Engineer: One arginine on a helix of this target is flanked by acidic side chains from the nanobody, with an aromatic ring resting against it. The target is ferrous iron transport protein A from Actinomycetes, possibly a single domain of it.

Target sequence: MVVLRDCPPGADMTLRAVVAGGRERLRLVELGFVPGARIRVVGRHGASGLVVAVEDTRVALNARTGAALVVEPRP

Starting nanobody: QVQLQESGGGLVQAGGSLRLSCAASGSDDEIVKSGWYRQAPGKQRELLASIDNYGSTKYADSVKDRFTISRDNAKNTVYLQINSLKPEDTAVYYCNSTLEDEFGISVDYWGQGTQVTVSS

Predicted structure:
């Protein structure tokens, strides 16, 4: 398992855990970051962040938030 | 539950003008980038104009001297002034806005569209 921050553009991933607490975790869940969700890495955002697709929604994340999302490759 | 609502469309004679509005509701998050698109029947959706939170604008060549994008941050609203309208400008006009929350997470949203019909 790896963190979403480290996945290259084009990666197709399944979310396994959200390592964030409080209001940030709730916000991520609201946006569809729940265990089992499909996440596709669309590209880079800024120096160290990334743009991902969760269902039909594009979300830009900074490096810290991307490191809080534990993922696995899809089969 | 963020919603973008376009308004200001309608029927107008060739040579006329309209001002389209795109208001964001359901969130206090900041609009950091917005764009206006259109889609005519049987055609692909095309980008017309974009504006960022620094006021930098870009325009498609097809509309460059006729359309002006602007924003009012106090109203969380983005505008498109569309002048010298031609029948070929007939389309559904959509806004797209990117909103950023207190955690630095940015999300793209789309409006439902507003019809612009230009008659001869």
């Amino acid at each position: 398992m790896v963190v979403l921050r480290d996945c290259p553009p084009g990666a197709d991933m399944t979310l396994r855990a959200v390592v964030a607490g409080g209001r940030e975790r709730l916000r991520l869940v609201e946006l569809g970051f729940v265990p089992g969700a499909r996440i596709r890495v669309v590209g880079r955002h800024g120096a160290s962040g990334l743009v991902v697709a969760v269902e039909d929604t594009r979300v830009a994340l900074n490096a810290r938030t991307g490191a809080a999302l534990v993922v696995e490759p899809r089969p | 539950q963020v919603q973008l609502q376009e308004s200001g469309g309608g029927l107008v004679q060739a040579g006329g003008s309209l001002r389209l509005s795109c208001a964001a509701s359901g969130s206090d998050d900041e609009i950091v980038k917005s764009g206006w698109y259109r889609q005519a029947p049987g055609k692909q959706r095309e980008l017309l104009a974009s504006i960022d939170n620094y006021g930098s604008t870009k325009y498609a060549d097809s509309v460059k001297d006729r359309f002006t994008i602007s924003r009012d941050n106090a109203k969380n609203t983005v505008y498109l002034q569309i002048n010298s309208l031609k029948p070929e400008d007939t389309a559904v006009y959509y806004c797209n806005s990117t909103l950023e929350d207190e955690f630095g997470i940015s999300v793209d949203y789309w409006g439902q569209g507003t019809q612009v019909t230009v008659s001869s």

How do they meet?

Analyst: Every structure and outcome here comes from a prediction model, with nothing measured experimentally. Numbering runs sequentially along each chain, without an antibody scheme. That arginine is target R27, and it forms salt bridges with binder D29 in CDR1 and D101 in CDR3. The rest of the binder's contacts come from CDR3, which runs past the target's helices and along the strand holding R58, V59 and A60.

Engineer: Take E102N. Binder E102 forms a salt bridge with target R23, on a helix. What happens?

Analyst: It is disfavored by the calculation, so the starting design stays. N102 holds no lasting contact with the target. A shorter, neutral amide probably cannot replace a carboxylate opposite arginine.

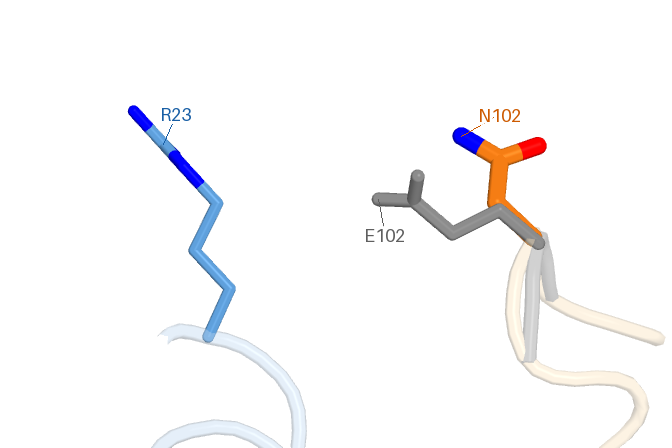
E102N near target R23, with the old side chain gray, the new one orange and target residues blue. Each close-up shows one of several predicted models, with close polar atoms joined by dashes; only those that persist from model to model count as bonds in the text.

Engineer: What about S106Y? Binder S106 makes a backbone hydrogen bond with the backbone of target A60.

Analyst: The calculation is indifferent, and serine stays. Tyrosine keeps that bond and lies against target H45, A60, L61 and N62. Binder E100 and G104 gain hydrogen bonds to target N62, and F103 to T65. However, binder D29 loses R27, and I105 leaves target L28 and L61. Gains and losses may cancel.

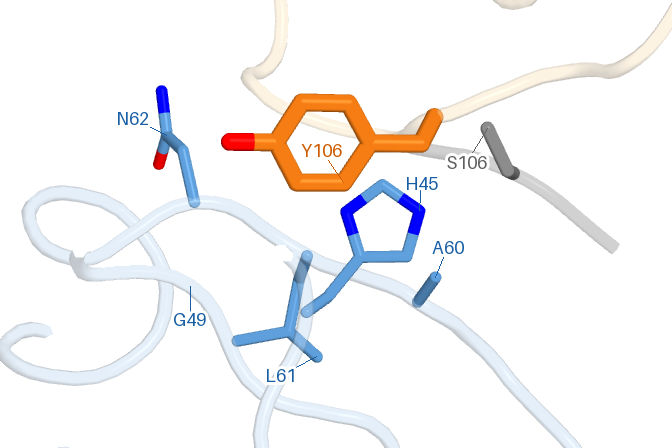
S106Y with target H45, A60, L61 and N62.

Engineer: And I105L? Binder I105 nestles against target L28, L61 and T65.

Analyst: The calculation strongly disfavors it, and the model cannot place the binder reliably. Leucine is equally hydrophobic but branches farther from the backbone, so shape probably matters in this patch.

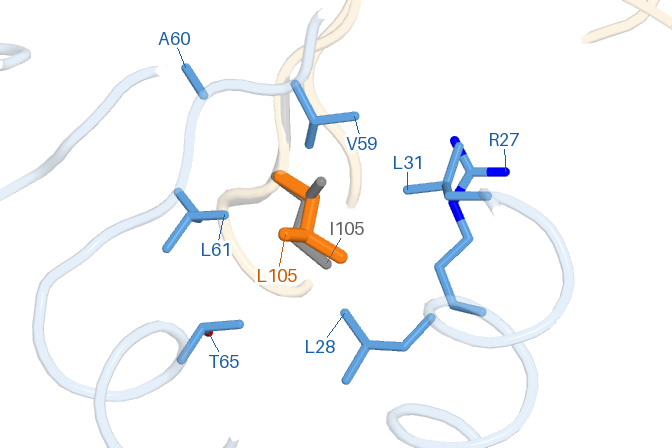
I105L among target L28, L31, V59, L61 and T65.

Engineer: D101S replaces a binder aspartate paired with target R27. How does it fare?

Analyst: It is strongly disfavored, with no dependable binding pose. Serine removes the negative charge, and D29 apparently cannot compensate.

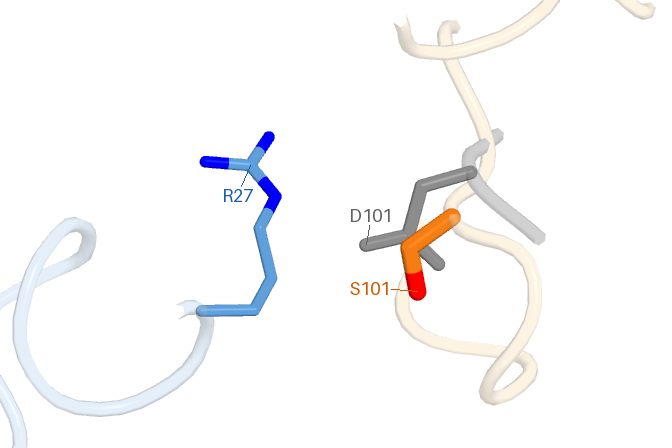
D101S beside target R27.

Engineer: In G104T, the binder's glycine only grazes target A60. What does threonine do?

Analyst: This design is favored by the calculation and becomes the best design so far. T104 hydrogen-bonds to N62 in a target loop, and binder D108 now leans on target R58. The new bond could help, as could a less flexible backbone once glycine is gone.

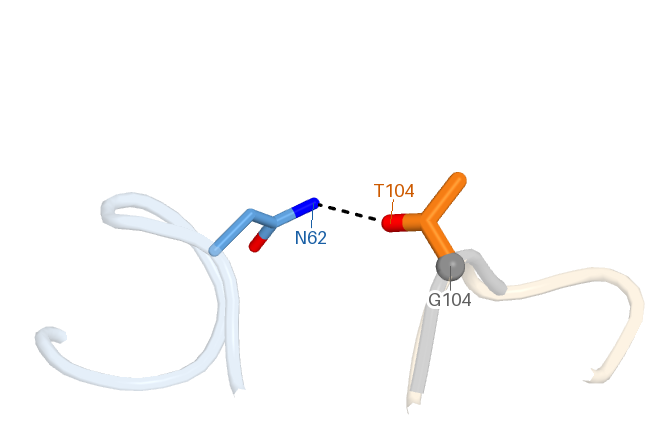
G104T beside target N62.

Engineer: With T104 carried forward, consider E102V, at the glutamate that pairs with target R23.

Analyst: That is heavily disfavored, and the predicted arrangement becomes uncertain. Valine offers arginine neither charge nor a side-chain hydrogen bond, which fits the asparagine result in suggesting that the acid matters.

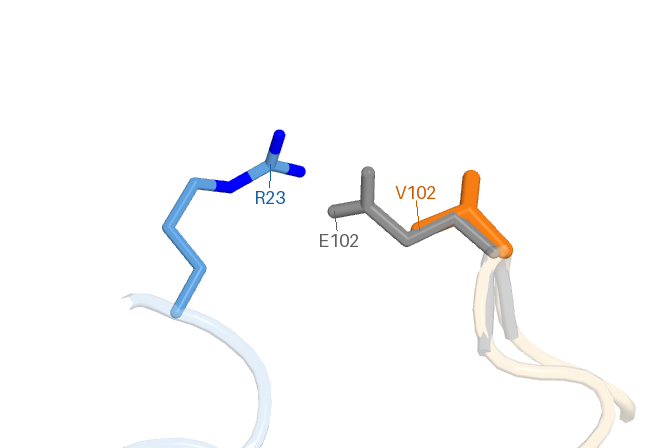
E102V beside target R23.

Engineer: How about F103N? The binder's phenylalanine rests on R23, E24 and R27 of the target helix.

Analyst: The calculation disfavors it by a wide margin and finds no trustworthy pose. Those charged residues have nonpolar stems that a flat ring can cover. Asparagine is probably too small and polar for that role.

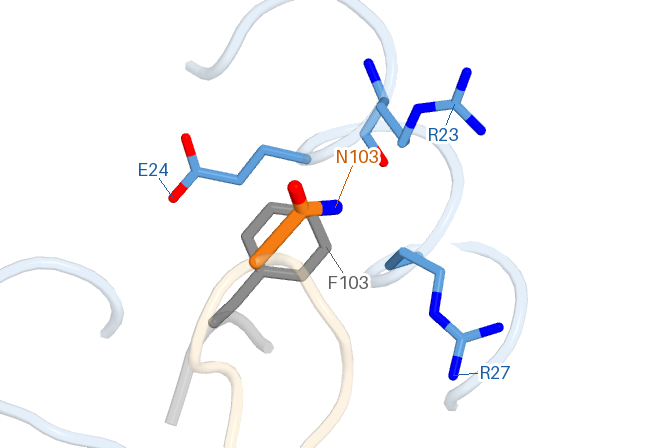
F103N against target R23, E24 and R27.

Engineer: S106A removes the hydroxyl from the binder residue whose backbone bonds to target A60. Does that matter?

Analyst: It is neither favored nor disfavored, and serine remains. Alanine keeps the backbone bond, so the hydroxyl seems dispensable.

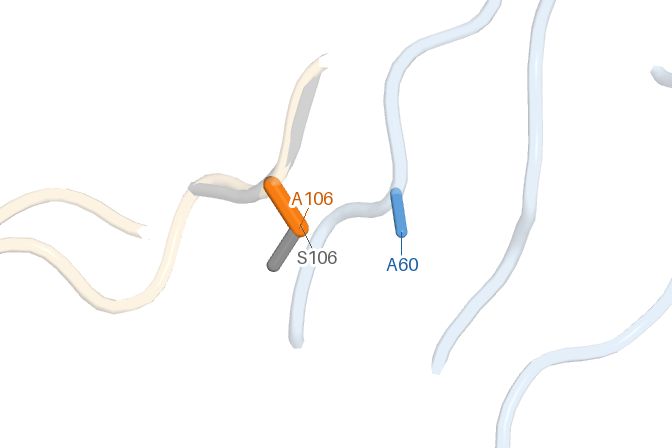
S106A beside target A60.

Engineer: T104L replaces the binder threonine that hydrogen-bonds to target N62. What follows?

Analyst: The calculation rates it about level, so T104 is kept. Leucine only brushes target A60 and N62. Losing the hydrogen bond costs little, which suggests that threonine's advantage may come more from replacing flexible glycine.

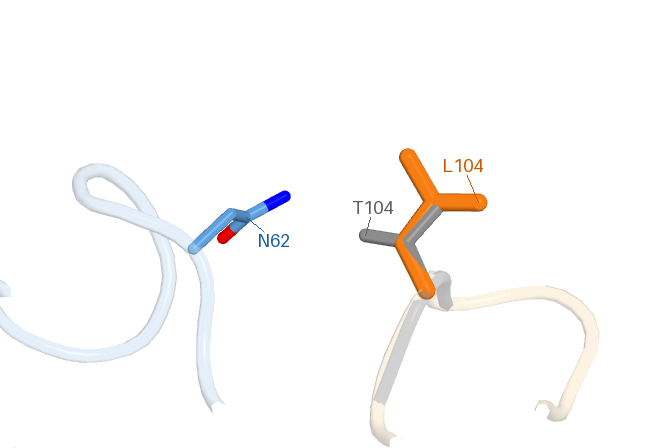
T104L beside target N62.

Engineer: What of V107L? Binder V107 sits against target L31 on a helix and V59 on the strand.

Analyst: It is disfavored by the calculation. Leucine keeps both partners, and binder I105 gains target L31. But binder T104 loses its bond to N62, and D108 loses both its backbone bond and its packing with target R58. The larger side chain may nudge the loop away from the strand.

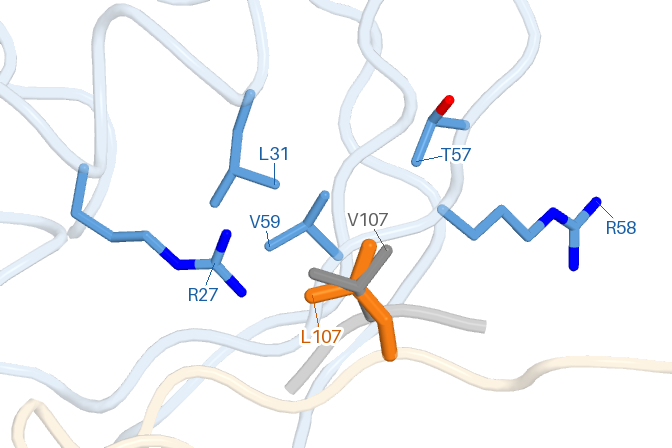
V107L among target L31, R58 and V59.

Engineer: F103K puts lysine where the binder's ring covers target R23, E24 and R27. And the result?

Analyst: The design is strongly disfavored, and its placement is unreliable. Lysine could in principle pair with E24, but it lacks a flat face and brings positive charge close to arginines.

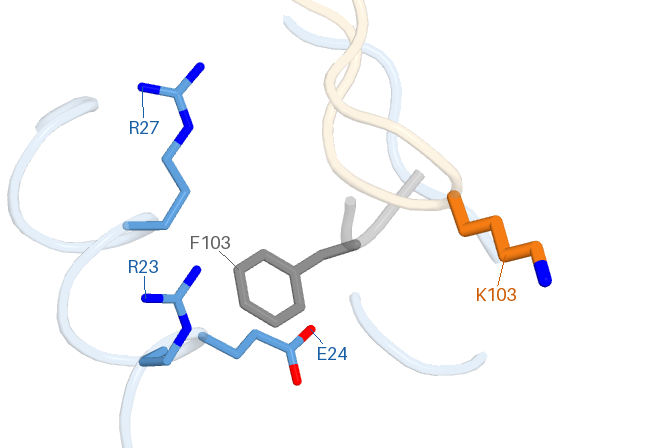
F103K laid onto the earlier design's pose, with target R23, E24 and R27.

Engineer: And F103W, with a larger aromatic side chain against those same helix residues?

Analyst: The calculation strongly disfavors this too, again without a settled pose. Aromatic character alone seems insufficient. Together with asparagine and lysine, tryptophan suggests that the spot suits phenylalanine's particular size and shape.

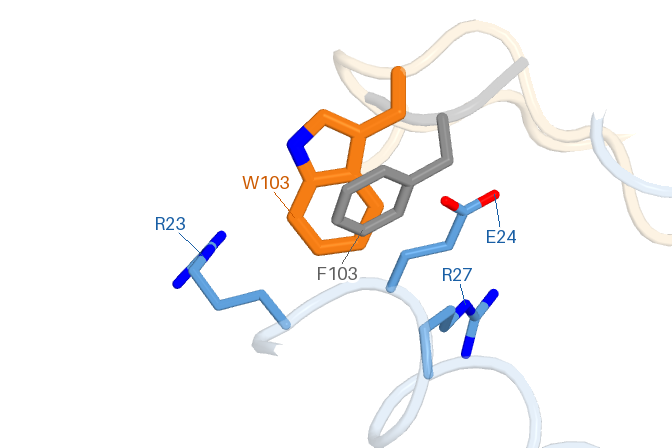
F103W laid onto the earlier design's pose, with target R23, E24 and R27.

Engineer: E102R reverses the charge of the binder residue bridging to target R23. How does that compare?

Analyst: It is sharply disfavored, leaving no credible model of the complex. Arginine facing arginine probably turns attraction into repulsion. Every replacement tried here gives up the acid and fares worse.

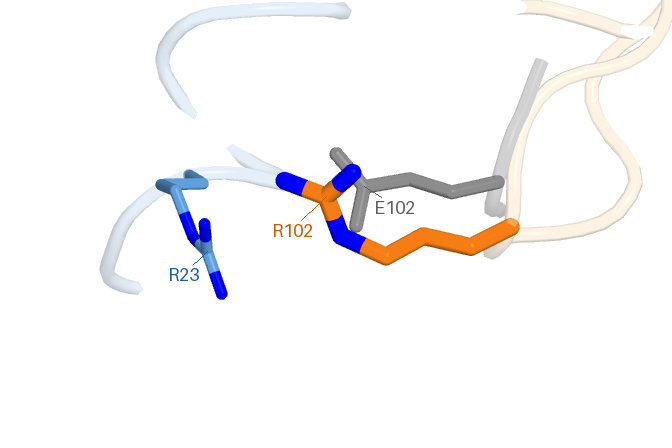
E102R beside target R23.

Engineer: Now I105L with T104 present. The binder's isoleucine still touches target L28, L61 and T65.

Analyst: Once more it is strongly disfavored by the calculation, and the pose is uncertain. The neighboring threonine apparently does not make leucine fit.

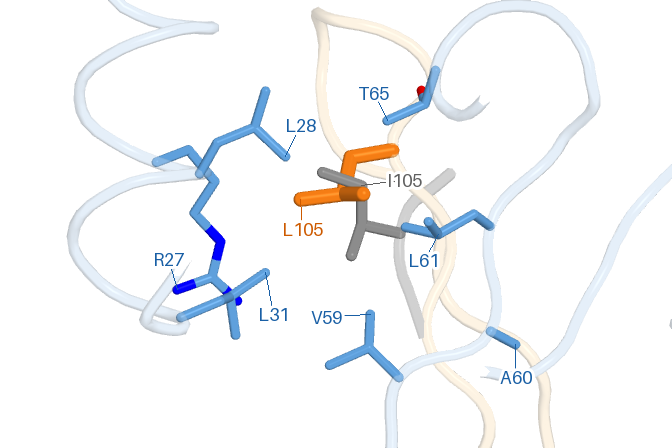
I105L among target L28, L31, V59, L61 and T65.

Engineer: What does V107P do, where the binder's valine meets target L31 and V59?

Analyst: The calculation heavily disfavors it and gives no reliable docking arrangement. Position 107 lies between residues that bond to the target strand through their backbones. Proline's ring may distort that extended stretch, whereas valine suits it.

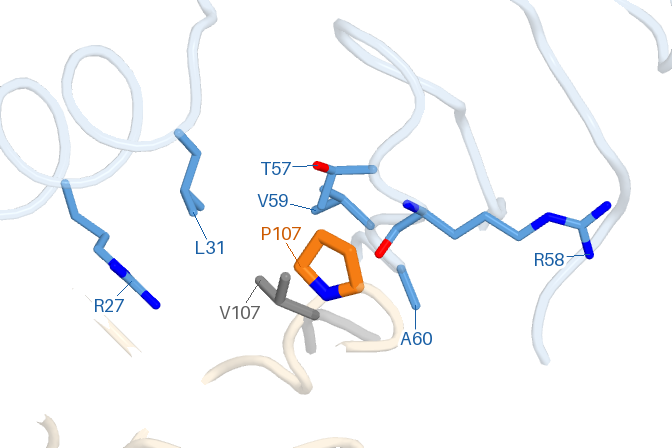
V107P laid onto the earlier design's pose, with target L31, R58, V59 and A60.

Engineer: S106Q lengthens the binder side chain at the backbone bond to target A60. How does it do?

Analyst: This replacement is favored by the calculation, making it the best design so far. Q106 keeps the backbone bond and gains no other contact, while binder I105 loses target T65. The contacts do not explain the improvement.

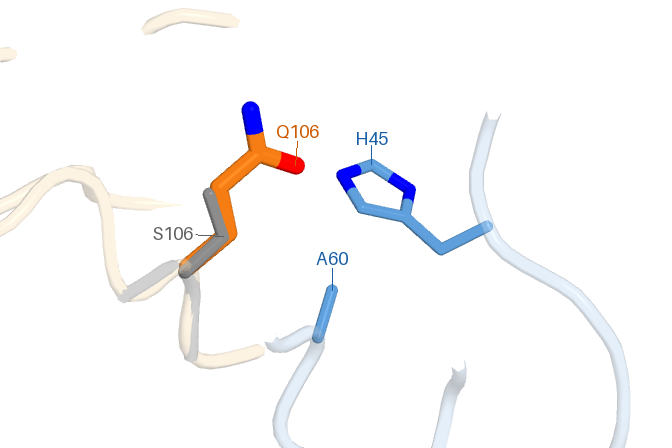
S106Q with target H45 and A60.

Engineer: With T104 and Q106 in place, take D29E. This CDR1 aspartate forms a salt bridge with target R27.

Analyst: It is disfavored, so aspartate stays. Glutamate still makes the salt bridge, leaving no clear explanation in the contacts. Its longer, more flexible side chain may simply fit less comfortably.

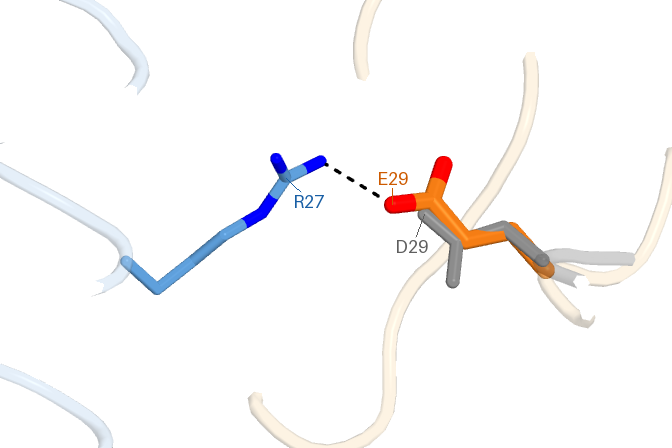
D29E beside target R27.

Engineer: What about I105L in this background, where the binder's isoleucine touches target L28 and L61?

Analyst: It is strongly disfavored by the calculation. This time the model does place leucine, which keeps target L28, loses L61 and meets V59 and T65. That shift supports the idea that isoleucine's branching suits the patch better.

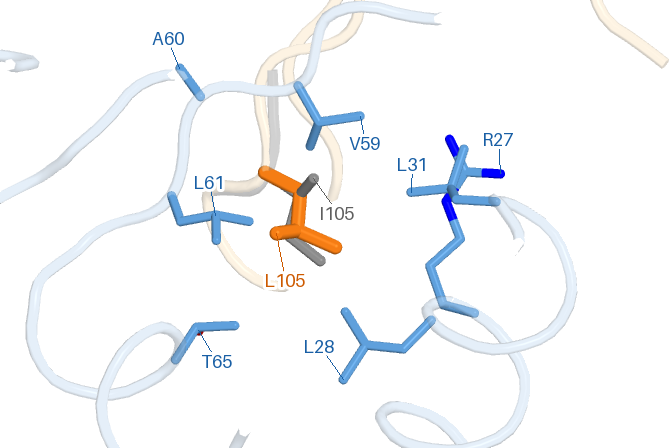
I105L among target L28, V59, L61 and T65.

Engineer: Consider D108E. Binder D108 lies against target R58, and their backbones share a hydrogen bond.

Analyst: The calculation favors it, and glutamate is carried forward. E108 keeps both interactions, and binder Q106 now also rests against target A60. The extra length may let this stretch settle better along the strand, although no salt bridge with R58 is predicted.

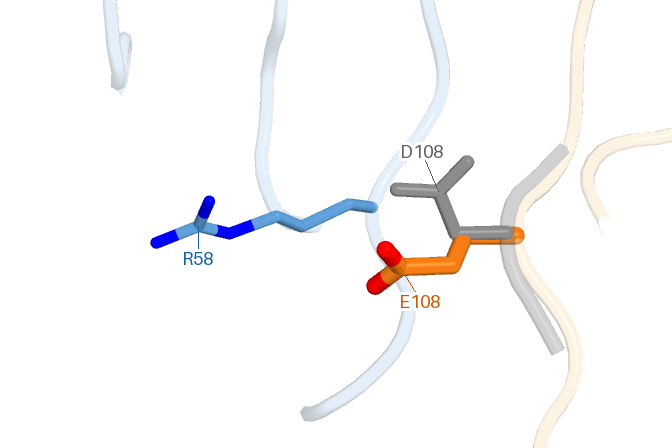
D108E beside target R58.

Engineer: Which design is best overall?

Analyst: The one combining G104T, S106Q and D108E. It is strongly favored over the start by the calculation, and its interface is predicted with confidence.

Final nanobody: QVQLQESGGGLVQAGGSLRLSCAASGSDDEIVKSGWYRQAPGKQRELLASIDNYGSTKYADSVKDRFTISRDNAKNTVYLQINSLKPEDTAVYYCNSTLEDEFTIQVEYWGQGTQVTVSS

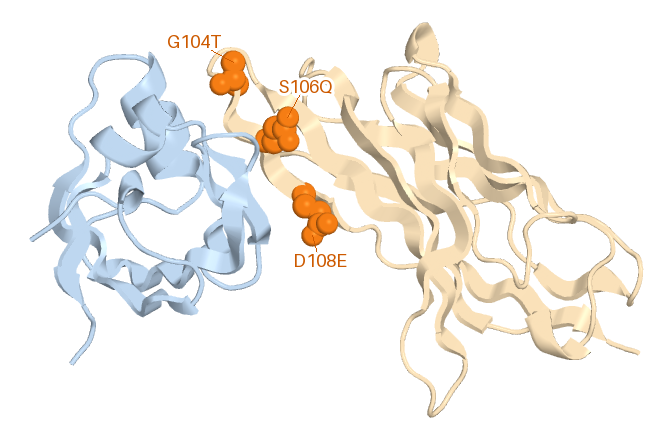
The whole final complex, target pale blue and binder pale orange, with side chains that differ from the start as orange spheres.

Engineer: So what does this target want from a binder?

Analyst: The predictions favor acids facing the helix arginines: binder D29 and D101 at target R27, and E102 at R23. They favor phenylalanine at 103 over target R23, E24 and R27, isoleucine at 105 against L28 and L61, and valine at 107 against L31 and V59. Backbone bonds from binder 106 and 108 to target A60 and R58 line the strand, with glutamine and glutamate the preferred side chains. Position 106 also tolerates small or aromatic residues, and at 104 threonine is favored over glycine, with leucine about as good.

The predictions argue against removing the acids at 101 or 102, lengthening D29, or putting proline at 107. They also discourage swapping the closely fitted hydrophobic residues, even for relatives such as tryptophan at 103 or leucine at 105 or 107.